Antibody recognition of a nucleotidyltransferase domain-containing protein

Target, a nucleotidyltransferase domain-containing protein from an Anaerolineales bacterium: MVAQPILDNIQRYIHALEQHGLSVSQVALFGSYASGQTNEWSDIDLIVISPSFDGSVSIEDVNLLWHTTLEVDNRIEPIACGQKQWQEDMVTPLLNVARREGIVIKPVAEPA

Starting antibody Fv, numbered sequentially along each chain: VH: QVQLVQSGGGLVKPGGSLRLSCAASGFTLSGLHMSWIRQAPGKGLEWVSDIYSSGSYTEYADFVKGRLTISRDNVKNSMYLHMNSLRVEDTAVYYCARLSHSRPVWGQGTLVTVSA VL: EIVMTQSPGTLSLSPGETATLSCRASQMIDPSSVAWYQQRRGQAPRLLIYGVDIRYTDTPDRFRGSGSGTDFILTISRLEPEDFAVYYCQYLGLQPTTFGQGTKLEIK

All structures and binding effects described here were predicted by computation, and none was measured.

1. Predicted affinity after heavy Ser53Pro stood far below that of the parent, the starting design. Ser53, in CDR-H2, had hydrogen-bonded to target Glu101, and the variant could not be placed on the target with confidence. Proline has no hydrogen-bond donor and constrains the backbone, either of which could have disturbed this site.

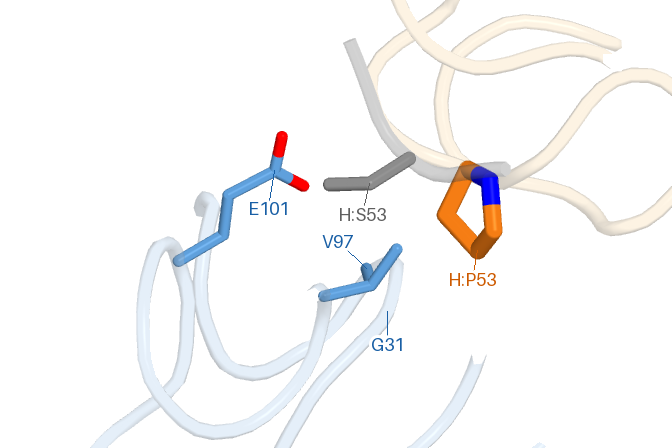
Heavy Ser53Pro near target Gly31, Val97 and Glu101, with the old side chain gray, the new one orange and target residues blue. In every panel, a dashed line is a polar contact in that particular model; the text goes by what most predictions agree on, which may be fewer bonds.

2. In the heavy Ser53Lys variant, modelled recognition of the target was much poorer than in the parent. Lysine might in principle have replaced the serine's hydrogen bond with a salt bridge to target Glu101, but no reliable complex emerged. Taken with proline, this suggested a need for a small hydrogen-bond donor.

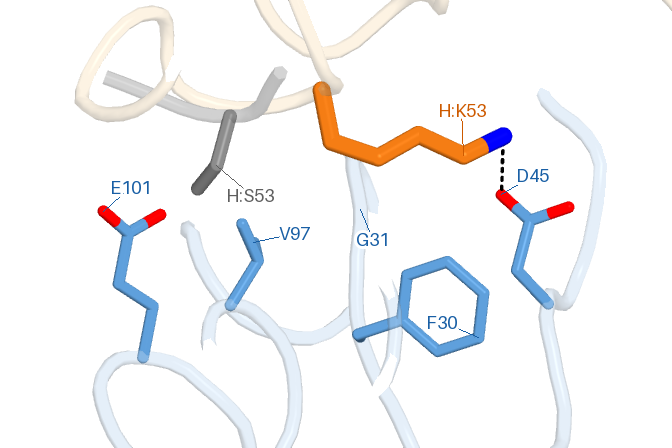
Heavy Ser53Lys with target Gly31, Asp45, Val97 and Glu101.

3. The computed interaction between the target and the light Val52Tyr variant was essentially unaffected. In CDR-L2, valine had only grazed target Asn63, whereas tyrosine hydrogen-bonded to it and packed against target Ile59 and Val62. Other contacts shifted both ways, with heavy Tyr57 losing target Asn96 and Arg100, so gains and losses may have cancelled. The parent was retained.

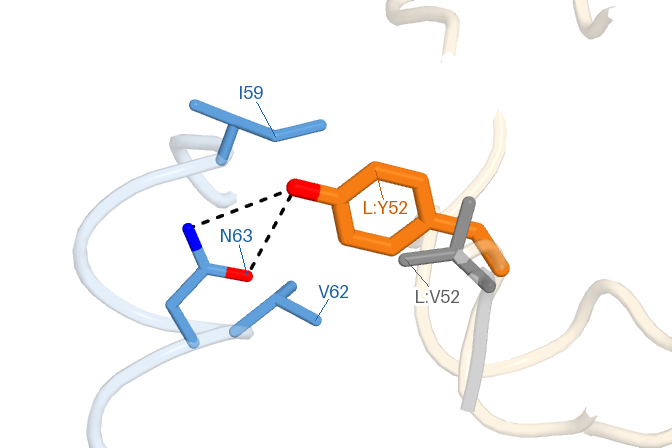
Light Val52Tyr with target Ile59, Val62 and Asn63.

4. Affinity after light Tyr50Glu was predicted to fall far below that of the parent. This framework tyrosine had rested against target Trp66, and with glutamate the binding mode became uncertain. A carboxylate was probably a poor substitute for an aromatic ring beside the largely nonpolar indole.

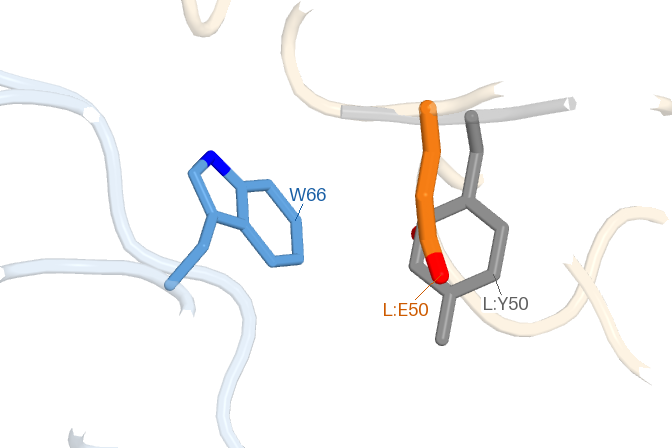
Light Tyr50Glu with target Trp66.

5. With heavy Leu32Glu + His101Arg, predicted recognition improved over the parent. In CDR-H1, Glu32 hydrogen-bonded to target Ser32, which leucine had scarcely reached, and the backbone of neighbouring heavy Gly31 also bonded to that serine. In CDR-H3, Arg101 kept the histidine's packing on target Trp66 and its backbone bond to Glu77. It gave up the side-chain contacts with Glu77 but reached target Ile79 and the backbone of Pro78, as suits a long side chain with a polar tip. Neither mutation could be credited alone, and both were carried into the new parent.

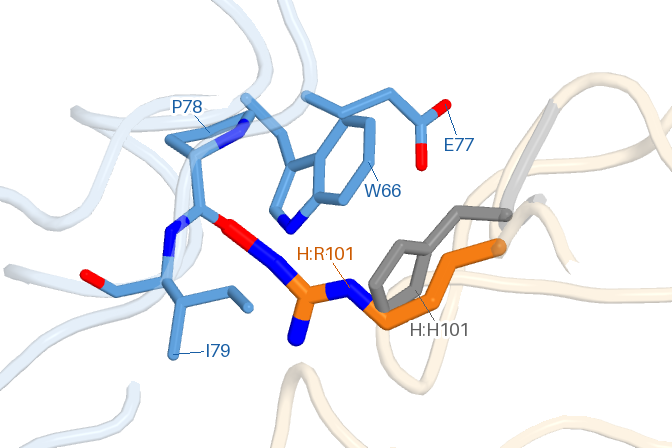
Heavy His101Arg with target Trp66, Glu77, Pro78 and Ile79.

6. The modelled interaction neither benefited nor suffered appreciably from heavy Ser102Arg. This CDR-H3 position kept its packing on target Trp66 and its backbone bond to Glu77. The serine hydroxyl's bond to Glu77 gave way to arginine bonds with target Thr69 and the backbones of Asn74 and Ile76. The exchange appeared to be an even one, and serine stayed.

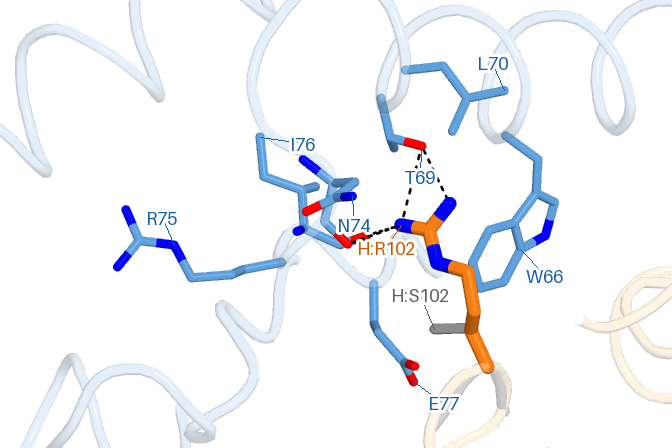
Heavy Ser102Arg with target Trp66, Thr69, Asn74, Ile76 and Glu77.

7. Computed affinity after light Pro31Leu stood far above that of the parent. Proline, in CDR-L1, had packed on target Val62, while leucine only brushed Val57, Val62 and Ala80, so its own contacts did not explain the gain. The adjacent light Ser32, however, acquired a backbone bond to target Trp66 and packing on Ile79, and heavy Arg101 formed a salt bridge with Glu77 while releasing Pro78. Removing the proline ring may have let the loop settle more favorably. This variant became the parent.

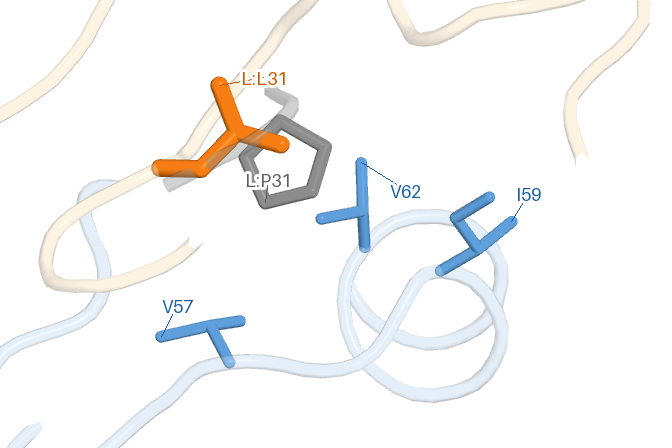
Light Pro31Leu with target Val57, Ile59 and Val62.

8. In the light Tyr50Phe variant, predicted recognition was about equal to that of the parent. Phenylalanine lay against target Trp66 as tyrosine had. Set beside the glutamate result, this implied that the ring mattered and the hydroxyl was dispensable. Tyrosine was kept.

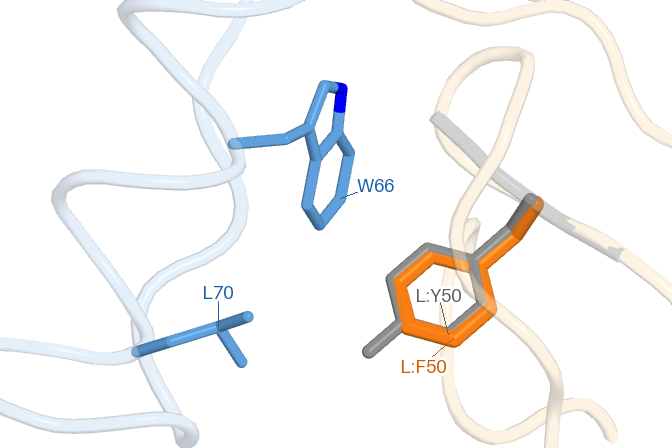
Light Tyr50Phe with target Trp66 and Leu70.

9. The interaction with the light Met28Val + Leu94Thr variant was computed to be largely unchanged. In CDR-L1, Val28 made a backbone-to-backbone hydrogen bond with target Val57, where methionine had made only glancing contact. In CDR-L3, Thr94 traded the leucine's packing on target Ile79, Cys81 and Leu95 for a hydrogen bond to Gln85. The polar gains may have offset the lost packing, and neither mutation was adopted.

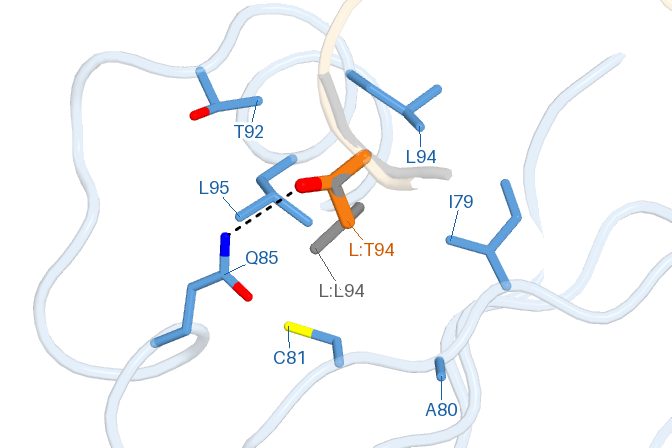
Light Leu94Thr with target Ile79, Cys81, Gln85 and Leu95.

10. Predicted affinity after heavy Tyr52Phe was roughly level with that of the parent. The CDR-H2 ring still covered target Pro93 and Val97, although it no longer packed on target Leu94. On this nonpolar patch the hydroxyl seemed to contribute little. The parent was unchanged.

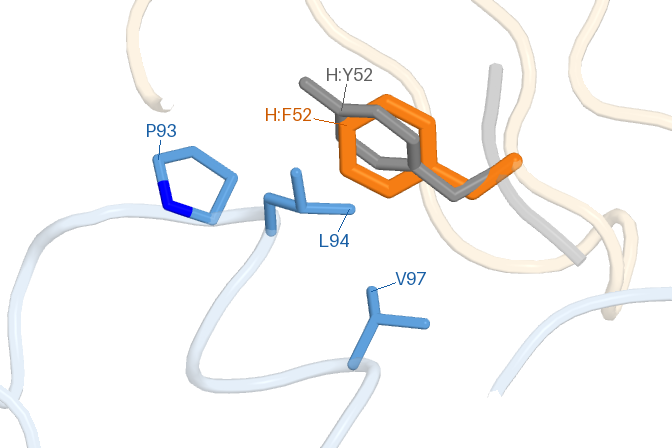
Heavy Tyr52Phe with target Pro93, Leu94 and Val97.

11. In the heavy Phe27Val variant, modelled recognition was comparable to that of the parent. The CDR-H1 phenylalanine had only skimmed target Asn39 and Trp41, and valine remained loosely near Asn39. So peripheral a ring probably had little to lose by shrinking. The mutation was not carried forward.

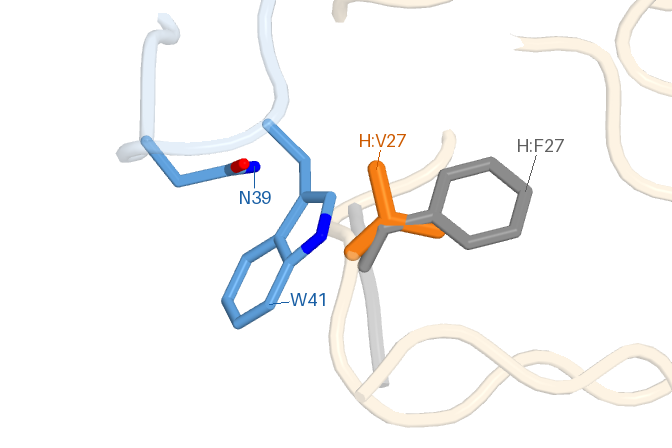
Heavy Phe27Val with target Asn39 and Trp41.

12. The predicted interaction benefited from light Asp30Asn. The CDR-L1 aspartate had lain at the fringe of target Val57 and Gln85, whereas asparagine hydrogen-bonded to Gln85. Light Leu94 also gained packing on the target's own Leu94. A neutral amide can both donate and accept hydrogen bonds and is cheaper to desolvate than a carboxylate, which may explain the preference. This variant became the parent.

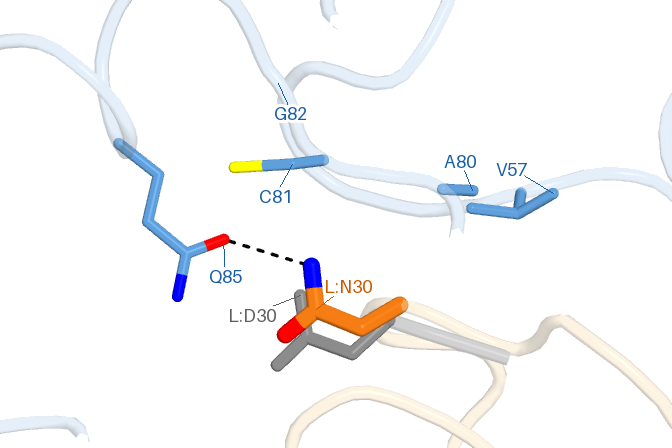
Light Asp30Asn with target Val57, Ala80, Cys81 and Gln85.

13. Computed affinity after heavy Glu32Leu + light Leu92Ser stood about level with that of the parent. The restored heavy leucine packed on target Trp41 in place of the glutamate's bond to target Ser32, and heavy Tyr52, Tyr57 and Glu59 shed some packing. Light position 92, in CDR-L3, made no persistent target contact in either form. Heavy Glu32 thus appeared replaceable, although the accompanying mutation left this uncertain. Neither change was kept.

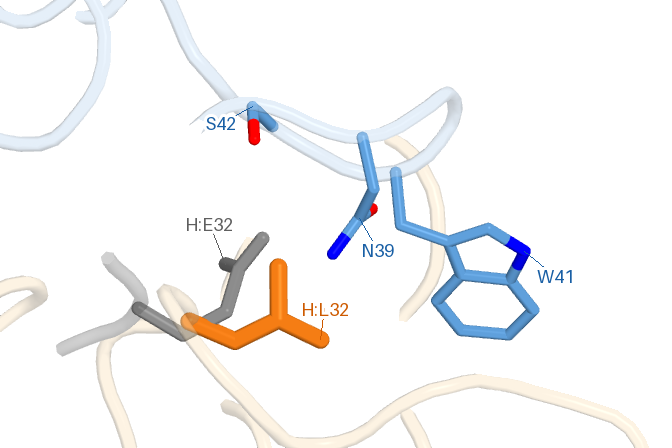
Heavy Glu32Leu with target Asn39, Trp41 and Ser42, with the old binder laid onto the new pose.

14. In the light Ser33Pro variant, predicted recognition was much poorer than in the parent. Proline kept the serine's packing on target Trp66 and added Val62. Elsewhere in CDR-L1, however, light Leu31 lost the packing it had by then made on Val62, and light Met28 and Ser32 lost their backbone bonds to target Val57 and Trp66, respectively. The ring probably distorted a loop that bound substantially through its main chain. Serine was retained.

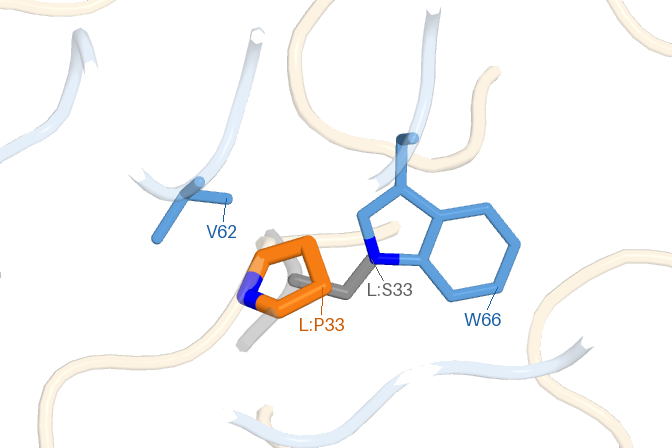
Light Ser33Pro with target Val62 and Trp66.

15. The modelled interaction suffered severely with light Gly51Leu, and the mutation was discarded. Glycine, in CDR-L2, had been in only faint contact with target Asn63 and Trp66, and the leucine variant yielded no dependable bound structure. There may have been no room for a side chain against this helix, or the loop may have needed a conformation accessible to glycine.

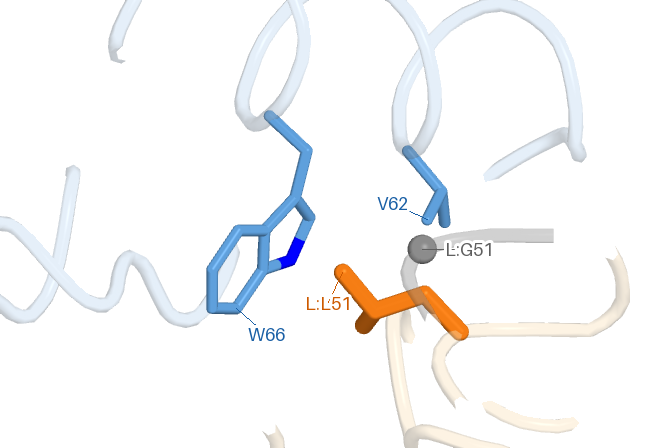
Light Gly51Leu with target Val62 and Trp66.

16. Affinity after light Met28Leu was predicted to be about level with that of the parent. Leucine preserved the backbone-to-backbone bond with target Val57 and added packing on Ser56. Methionine, valine and leucine had all supported that bond, suggesting that the main chain mattered more here than side-chain shape. Methionine stayed.

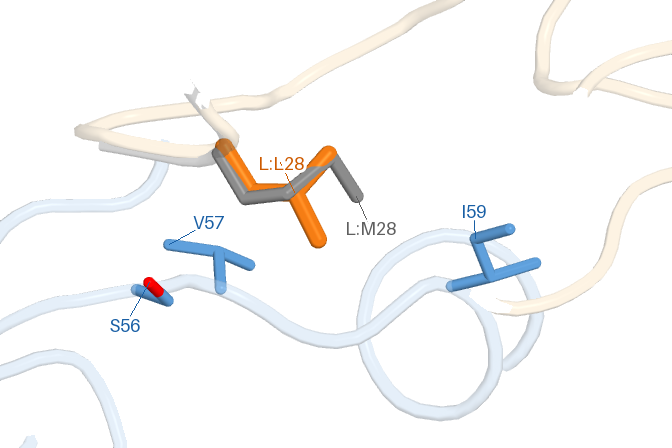
Light Met28Leu with target Ser56, Val57 and Ile59.

17. In the light Ser32Gly variant, computed recognition was far poorer than in the parent. Glycine kept the backbone bond to target Trp66 but lost the serine's packing on Ile79 and its hydrogen bond to the backbone of Ala80. The bond between light Met28 and target Val57 also disappeared. The small hydroxyl side chain apparently anchored CDR-L1 to the target strand, and it was retained.

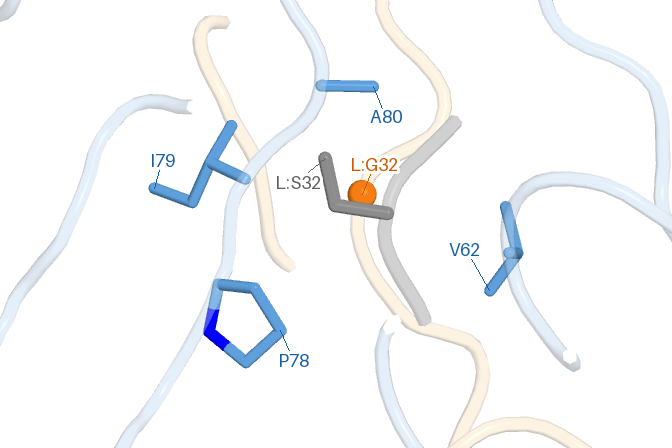
Light Ser32Gly with target Val62, Pro78, Ile79 and Ala80.

18. The predicted interaction suffered greatly with heavy Ser102Ala + light Leu94Asn. Alanine kept the packing on target Trp66 and the backbone bond to Glu77 but lacked the hydroxyl that had also bound Glu77. Asparagine abandoned the leucine's packing on target Ile79, Cys81, Leu94 and Leu95, and light Asn30 lost its bond to Gln85. Unlike the arginine and threonine tried earlier at these positions, neither residue made a compensating hydrogen bond, which may explain the decline. Their separate shares could not be resolved, and the parent stood.

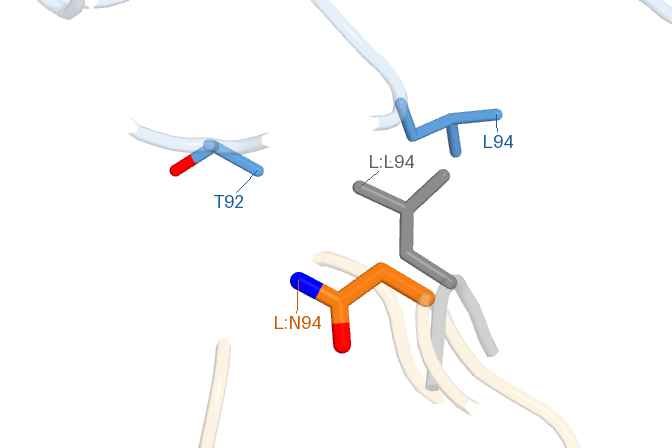
Light Leu94Asn with target Thr92 and Leu94, with the old binder laid onto the new pose.

The best design overall was the parent established in trial 12, carrying heavy Leu32Glu + His101Arg and light Asp30Asn + Pro31Leu. Its modelled interface was confident, and its predicted binding was far better than that of the starting design.

Final sequence: VH: QVQLVQSGGGLVKPGGSLRLSCAASGFTLSGEHMSWIRQAPGKGLEWVSDIYSSGSYTEYADFVKGRLTISRDNVKNSMYLHMNSLRVEDTAVYYCARLSRSRPVWGQGTLVTVSA VL: EIVMTQSPGTLSLSPGETATLSCRASQMINLSSVAWYQQRRGQAPRLLIYGVDIRYTDTPDRFRGSGSGTDFILTISRLEPEDFAVYYCQYLGLQPTTFGQGTKLEIK

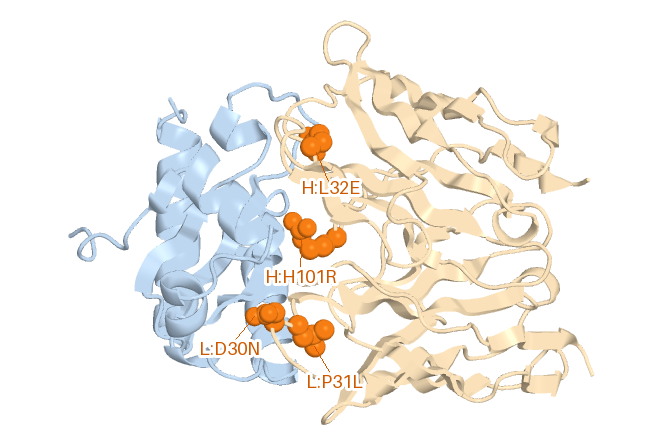
The final complex, with the target pale blue, the binder pale orange and side chains that differ from the start shown as orange spheres.

For this target, the predictions favored an aromatic ring at light 50 against target Trp66, with glycine beside it at light 51. In CDR-L1 they favored a neutral amide at light 30 for target Gln85, leucine over proline at light 31, and serine at light 32 for the Ala80 backbone. On the heavy chain they favored a small hydroxyl at 53 for target Glu101, while either tyrosine or phenylalanine at 52 served for Pro93 and Val97.

The best model also met the target's acidic Asp43 and Glu77 with heavy Ser100, Arg101, Ser102 and Arg103, and covered the nonpolar Ile79, Cys81, Leu94 and Leu95 with light Leu94, although not all of these positions were tested individually. The changes to avoid, by the same predictions, were proline at light 31 or 33, proline or lysine at heavy 53, an acid at light 50, bulk at light 51, glycine at light 32, and removing the side-chain contacts of heavy 102 and light 94 together without replacing them.